The surface that this binder covers on its target, a GyrI-like domain-containing protein from Bacilli, is a helical stretch and the loops around it, where acidic side chains lie among aromatic and aliphatic ones. The binder is a helical miniprotein of 78 residues. All structures and binding effects described here are predicted by computation, and none is measured in a laboratory.

Target sequence: MEPRMTEREAFRIIGIKKSFHFDDEFGQSKEIHRFWRALDEDGTLDYLIGLSSGQIMGMIGATLSANEVTNQMDYLVAVEFKGNTPEDFIQHDVPAAKWAVFEVTGVVEEVVPQTWEKIYAQWLPTSDYELGDAPLLEVYKTRDPYSPKAKFEIWVPVK

Starting binder: MPMTKFERLKNTARAISPLWGRLFDLLEEFMDRYPNGNFVELEEYIAERVKDPEDQRDYRKLRPGVALAHRALFFERN

Computed backbone of the complex, before any changes:
Amino acid sequence: MEPRMTEREAFRIIGIKKSFHFDDEFGQSKEIHRFWRALDEDGTLDYLIGLSSGQIMGMIGATLSANEVTNQMDYLVAVEFKGNTPEDFIQHDVPAAKWAVFEVTGVVEEVVPQTWEKIYAQWLPTSDYELGDAPLLEVYKTRDPYSPKAKFEIWVPVK
Amino acid sequence: MPMTKFERLKNTARAISPLWGRLFDLLEEFMDRYPNGNFVELEEYIAERVKDPEDQRDYRKLRPGVALAHRALFFERN
Repeated sequence: MEPRMTEREAFRIIGIKKSFHFDDEFGQSKEIHRFWRALDEDGTLDYLIGLSSGQIMGMIGATLSANEVTNQMDYLVAVEFKGNTPEDFIQHDVPAAKWAVFEVTGVVEEVVPQTWEKIYAQWLPTSDYELGDAPLLEVYKTRDPYSPKAKFEIWVPVK
Repeated sequence: MPMTKFERLKNTARAISPLWGRLFDLLEEFMDRYPNGNFVELEEYIAERVKDPEDQRDYRKLRPGVALAHRALFFERN
């Protein structure tokens, strides 16, 4: 499994933030899936997609930070956006970083956690890189993440 | 019996490097002694036992995998 390497200047993502407990499913817990479903059902995802502008095309699941004392993480359902952030959304400015970008295909609940496991347990330990300080990003390239043909990019900041 | 997620991770780690394998041994030892130990406490436990400066530098890129393994083992036992 070999990533595409790219560097980007800082960019903005906008969306809805929620805090979750850690789990070992890398952003695929039942609570996170329930959050995505609620935003889909109330039309927020369609609205965000309509605002999307920039290099990343698709919805973004961003892990912004983690608190290892409380076992909480901040998670943002977002799109890349150029412009002034609408009142209803939070903005997060992703810093300039070097990125390892992993392309994956399959059912989200299977391939995304498996890819994170391989990244942390195999790729990063055998690479010349350390984990960088920018958020971890999951980019949803297709509409139905539960399809075996669904496509994702996993963006890992490295240094 | 099927392997647990933790056992798969440990087997992979031992195939990659001696340090990686040793970190899994220390993690098991830590969780045996401190079943509810958090990740900060685990890192202190490791730091007290892994003193070689080169191993300490290599730990930085292994740290995300140690965190993954800690969560996996904690959930298996609780």

The binder's first and fourth helices make most of the contacts. Each mutant is compared with the baseline, the best design up to that point.

## Mutant 1: position 63

Changing R to Y at position 63 is predicted to weaken binding greatly. In the baseline, this arginine on the fourth helix forms a salt bridge with target E68. The mutant has no reliable placement on the target, plausibly because neutral tyrosine cannot replace the charge pairing.

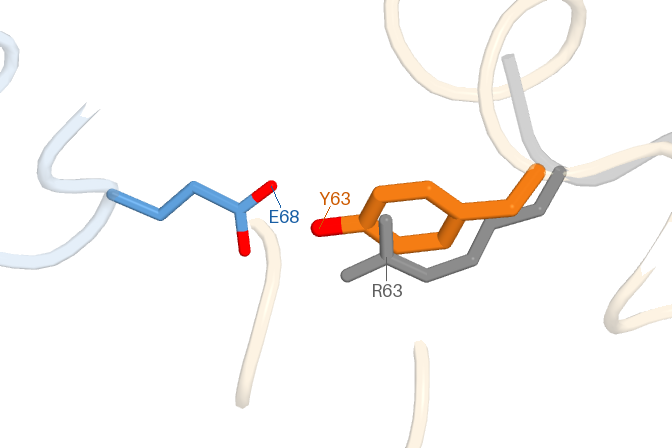
R to Y at position 63 near target E68, overlaid on the baseline pose, with the old side chain gray, the new one orange and target residues blue. Each close-up shows one of several predicted models, with close polar atoms joined by dashes; the description keeps to bonds found in a majority of the models.

## Mutant 2: position 75

With F to E at position 75, computed binding goes down. The phenylalanine, near the end of the fourth helix, rests against target D23. Glutamate would bring negative charge to an already acidic loop, so repulsion is a likely cause, although the mutant's position is too uncertain to show it.

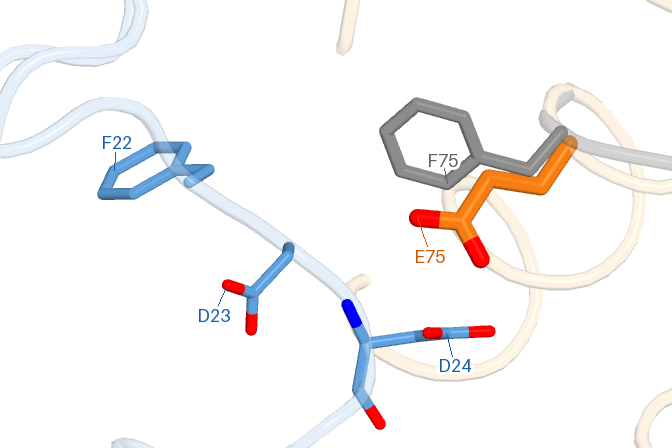
F to E at position 75, overlaid on the baseline pose, with target F22, D23 and D24.

## Mutant 3: position 60

The modelled interaction gets much weaker with R to Y at position 60. This fourth-helix arginine both lies against target E130 and forms a salt bridge with it. Tyrosine offers surface but no positive charge, which may explain why no dependable binding arrangement emerges.

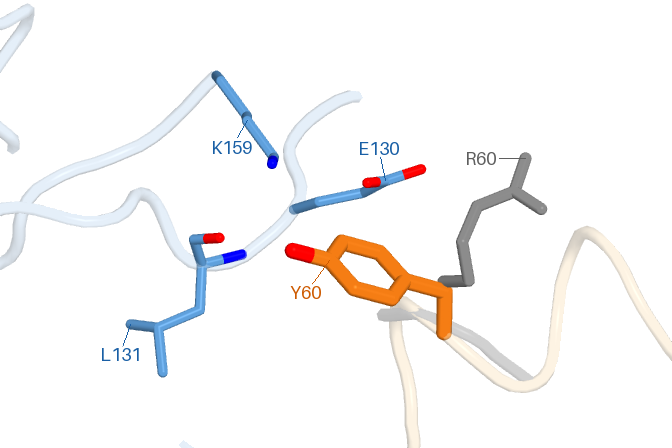
R to Y at position 60, overlaid on the baseline pose, with target E130, L131 and K159.

## Mutant 4: positions 60 and 75

Together, R to K at position 60 and F to M at position 75 are predicted to weaken binding. Lysine still touches target E130 but loses the salt bridge despite keeping the charge, perhaps because it lacks arginine's reach and broad guanidinium group. Methionine gives up the contact with target D23 and finds no lasting substitute. Either loss could be responsible.

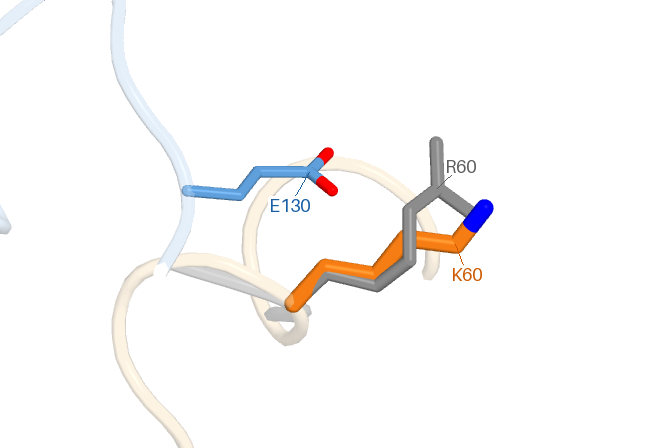
R to K at position 60, with target E130.

## Mutant 5: positions 12 and 61

Computed binding falls steeply with T to S at position 12 and K to A at position 61. Binder T12, on the first helix, touches target Q122. Binder K61, on the fourth, lies against target P125 and E130 and hydrogen-bonds to the backbone of S127. Both replacements remove atoms from the interface, and the complex becomes uncertain, but their effects cannot be separated.

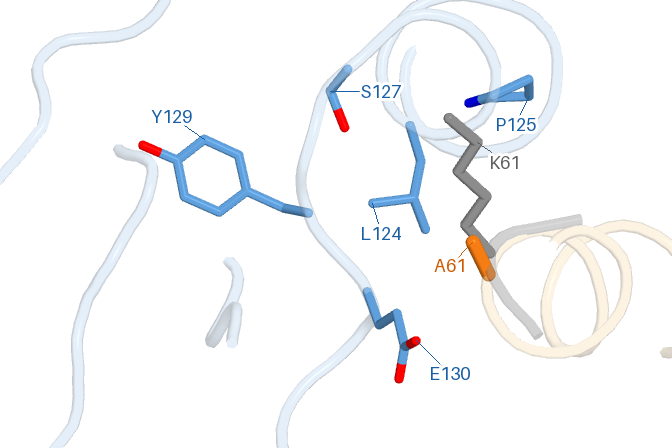
K to A at position 61, overlaid on the baseline pose, with target L124, P125, S127, Y129 and E130.

## Mutant 6: position 64

Changing P to W at position 64 makes the modelled interaction far weaker. The proline nestles among target Y120, L124 and L131, a hydrophobic cluster beneath the binder's fourth helix. Tryptophan is hydrophobic too, but probably too large for this space, and the mutant cannot be placed with confidence.

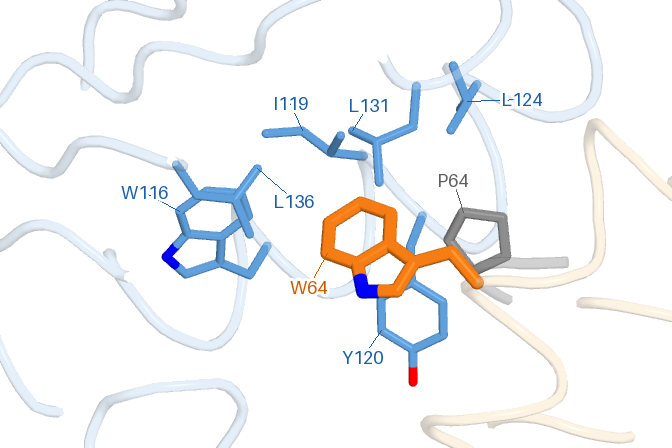
P to W at position 64, with target W116, I119, Y120, L124, L131 and L136.

## Mutant 7: positions 61 and 71

A large drop in computed binding follows K to L at position 61 with R to Y at position 71. Leucine has no polar tip to reproduce the lysine's hydrogen bond to target S127. Tyrosine replaces a flexible fourth-helix arginine that leans on target F22. With two changes and no trustworthy pose, the share of each is unknown.

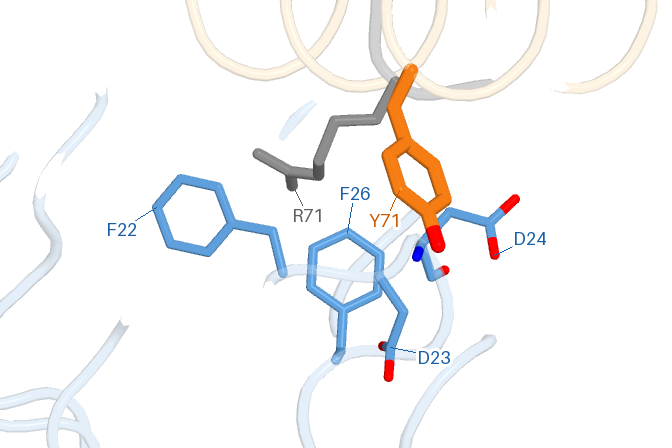
R to Y at position 71, overlaid on the baseline pose, with target F22, D23, D24 and F26.

## Mutant 8: position 61

On its own, K to S at position 61 is predicted to weaken binding sharply. The mutant settles into no clear pose, so losing this lysine is enough to disturb the model. Serine can donate a hydrogen bond, but is presumably too short to reach the backbone of target S127 or to cover P125 and E130.

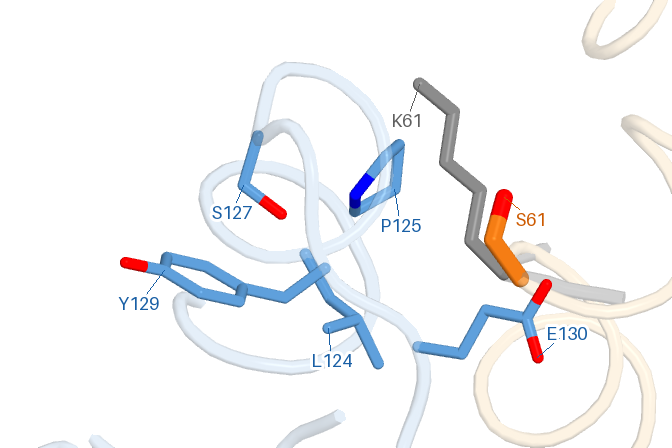
K to S at position 61, overlaid on the baseline pose, with target L124, P125, S127, Y129 and E130.

## Mutant 9: positions 16 and 65

The modelled interaction gets weaker with I to F at position 16 and G to S at position 65. The isoleucine, on the first helix, meets target Q122 and T126, while the glycine, on the fourth, only grazes target Y120. Both changes add bulk and might crowd the interface, but the resulting pose is too doubtful to tell.

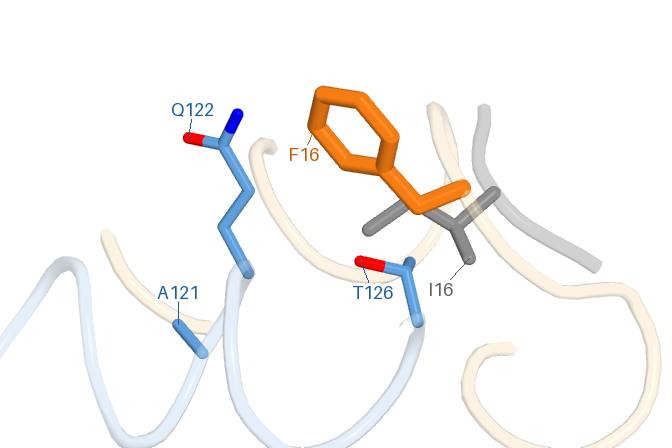
I to F at position 16, with target A121, Q122 and T126.

## Mutant 10: position 63

Computed binding goes far down with R to L at position 63. Leucine suits a helix but cannot form the arginine's salt bridge with target E68. As with tyrosine, the binder's placement becomes unreliable, suggesting that this site prefers a long, positively charged side chain.

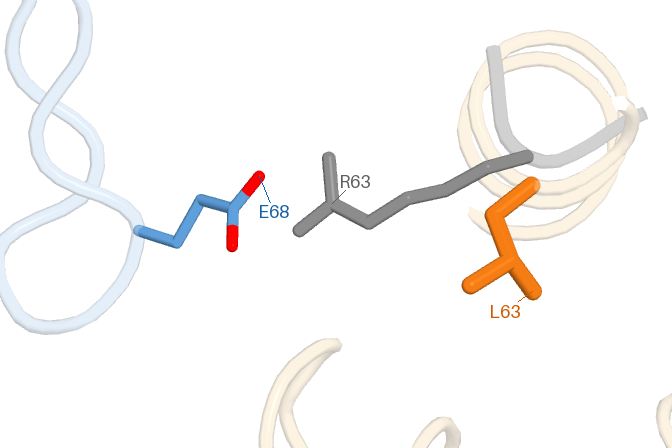
R to L at position 63, overlaid on the baseline pose, with target E68.

## Mutant 11: positions 60 and 65

Combining R to H at position 60 with G to V at position 65 is predicted to weaken binding severely. Histidine, shorter and mostly neutral, is a poor substitute in the salt bridge with target E130. Valine adds a branched side chain where glycine skims target Y120. Either could account for the lack of a well-defined complex.

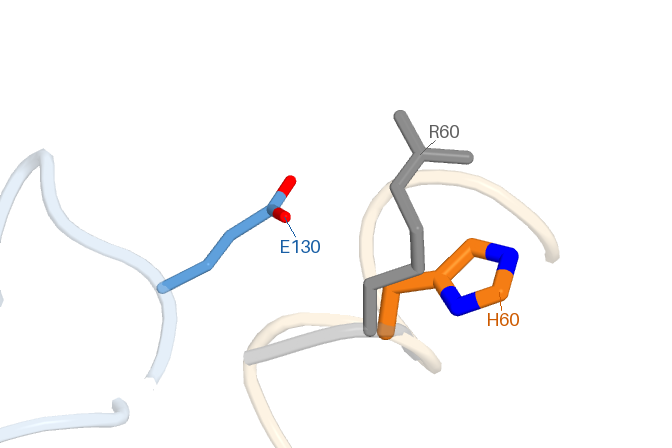
R to H at position 60, overlaid on the baseline pose, with target E130.

## Mutant 12: positions 68 and 74

With L to M at position 68 and F to W at position 74, computed binding goes up. On the fourth helix, the leucine touches target F26 and E117, whereas methionine touches E117 and Y120. Its flexible chain may fit better against the target helix. Neither aromatic residue at position 74 holds a steady contact, though an indirect contribution is possible. Binder K5 loses its salt bridge with target D24. Both changes enter the baseline.

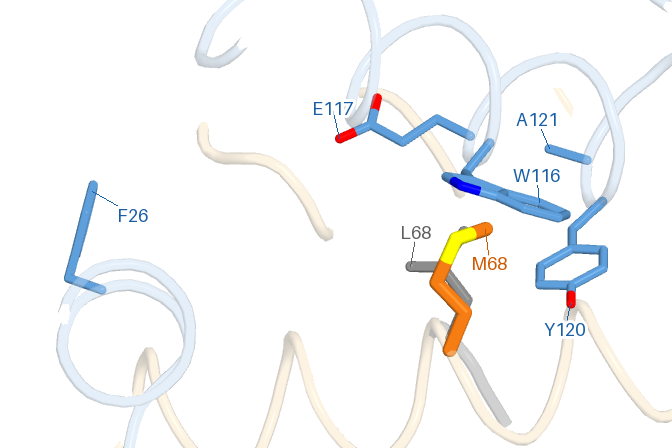
L to M at position 68, with target F26, W116, E117, Y120 and A121.

## Mutant 13: position 62

Changing L to H at position 62 is predicted to strengthen binding. Both side chains rest on target P125 from the fourth helix, and a flat imidazole ring may suit the proline ring better. Elsewhere, binder W20 gains contact with target A121, while binder T12 loses contact with target Q122. The histidine is carried forward.

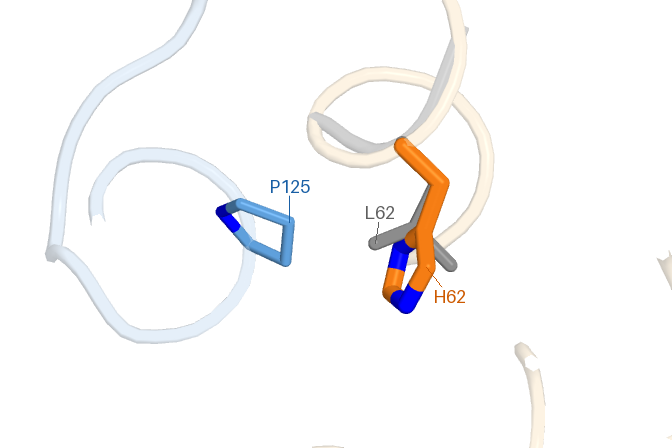
L to H at position 62, with target P125.

## Mutant 14: positions 16 and 63

The modelled interaction gets much weaker with I to E at position 16 and R to H at position 63. Glutamate keeps the isoleucine's contact with target Q122 but adds negative charge near an acidic surface. Binder R63 only brushes target E68 in this baseline, and histidine has no steady partner. New contacts from binder T12 to target Q122 and binder M68 to target F26 accompany the drop, so contacts alone do not explain its size.

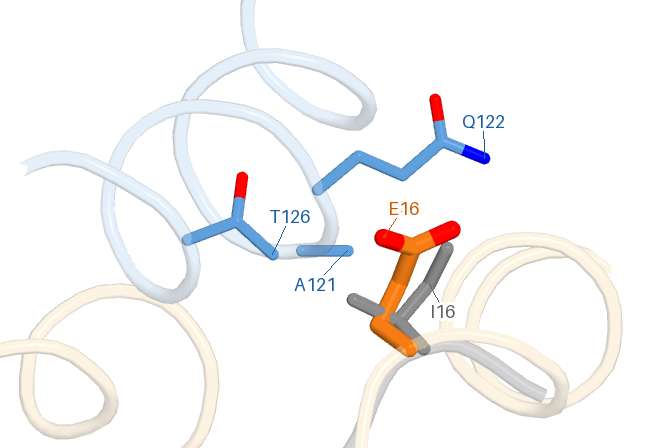
I to E at position 16, with target A121, Q122 and T126.

## Mutant 15: positions 60 and 62

Pairing R to K at position 60 with H to V at position 62 lowers computed binding greatly. Lysine again touches target E130 without a salt bridge, and valine keeps the contact with target P125 but lacks a ring. Binder R63 regains its bridge to target E68, although binder E43 also approaches that like charge, and binder F75 loses contact with target F22. Neither change can be singled out as the cause.

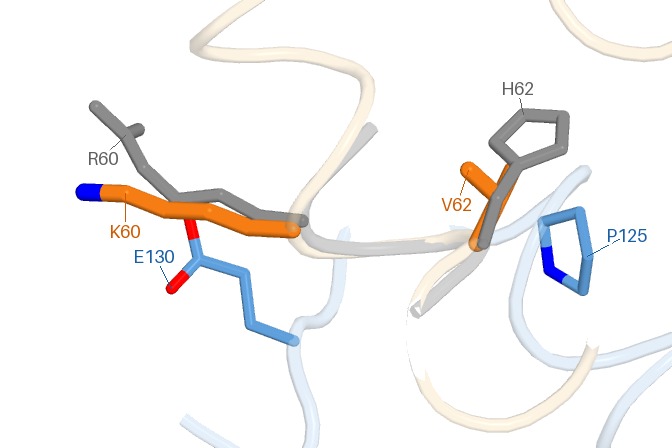
R to K at position 60 and H to V at position 62, with target P125 and E130.

## Mutant 16: positions 39 and 61

Binding is predicted to weaken markedly with F to I at position 39 and K to T at position 61. The phenylalanine, on the third helix, lies against target E68, and the lysine touches target P125 and hydrogen-bonds to the S127 backbone. The mutant has no convincing pose. Threonine's short reach fits the earlier results at position 61, but losing the ring may also contribute.

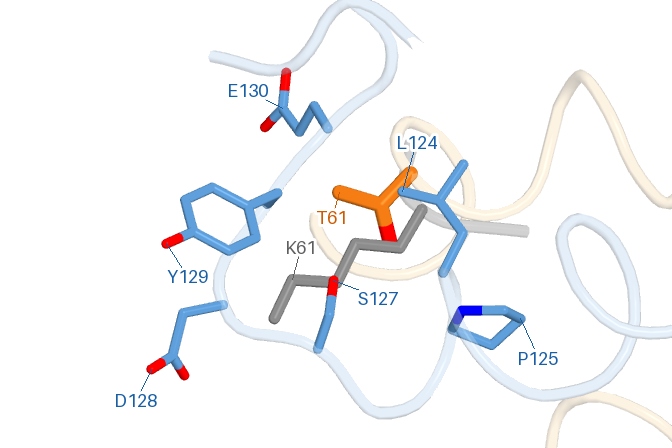
K to T at position 61, overlaid on the baseline pose, with target L124, P125, S127, D128, Y129 and E130.

## Mutant 17: positions 10 and 24

The modelled interaction gets stronger with K to R at position 10 and F to I at position 24. These sites, on the binder's first and second helices, make no sustained target contact before or after. Binder T12, however, now touches target A121 and Q122, so the changes may act indirectly by adjusting how the helices sit. Both are kept.

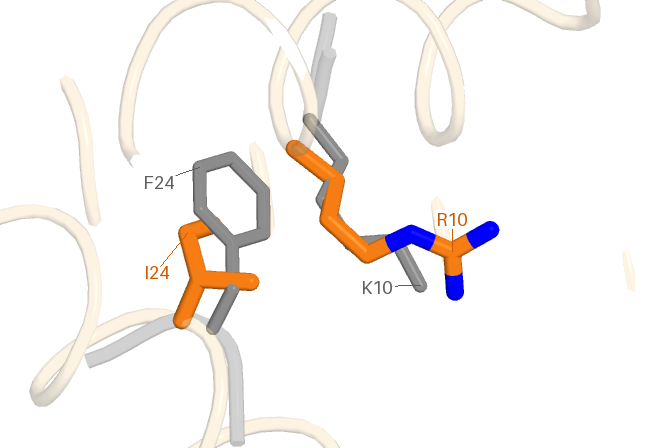
K to R at position 10 and F to I at position 24, with no target residue close enough to be drawn.

## What this target wants from a binder

The best design is mutant 17, which carries R10, I24, H62, M68 and W74. Its predicted binding is far stronger than that of the starting design, and its modelled interface is confident.

Final binder: MPMTKFERLRNTARAISPLWGRLIDLLEEFMDRYPNGNFVELEEYIAERVKDPEDQRDYRKHRPGVAMAHRALWFERN

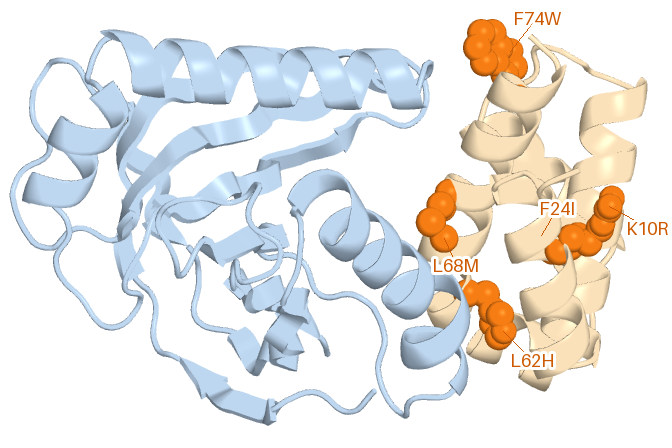
The final complex, with the target pale blue, the binder pale orange and side chains that differ from the start as orange spheres.

The predictions favor a fourth helix that presents long, positive side chains to the target's polar rim: R60 for E130, R63 for E68, and K61 for the backbone of S127. Every mutant altering one of these has weaker computed binding, even those with lysine at position 60, although that change never appears alone.

At the center, the models favor compact P64 against target Y120, L124 and L131, histidine at position 62 against target P125, and phenylalanine at position 75 beside the acidic loop. Methionine at position 68, against target E117 and Y120, is supported only together with W74. Binder K5 and R8 add salt bridges to target E25 and E117, and binder W20 hydrogen-bonds to the backbone of target A121, but these positions are untested.

The predictions argue against short or neutral replacements at positions 60, 61 and 63, a bulky ring at position 64, and negative charge at position 75. Less certainly, since the evidence comes from paired changes, they also discourage enlarging G65 or replacing I16.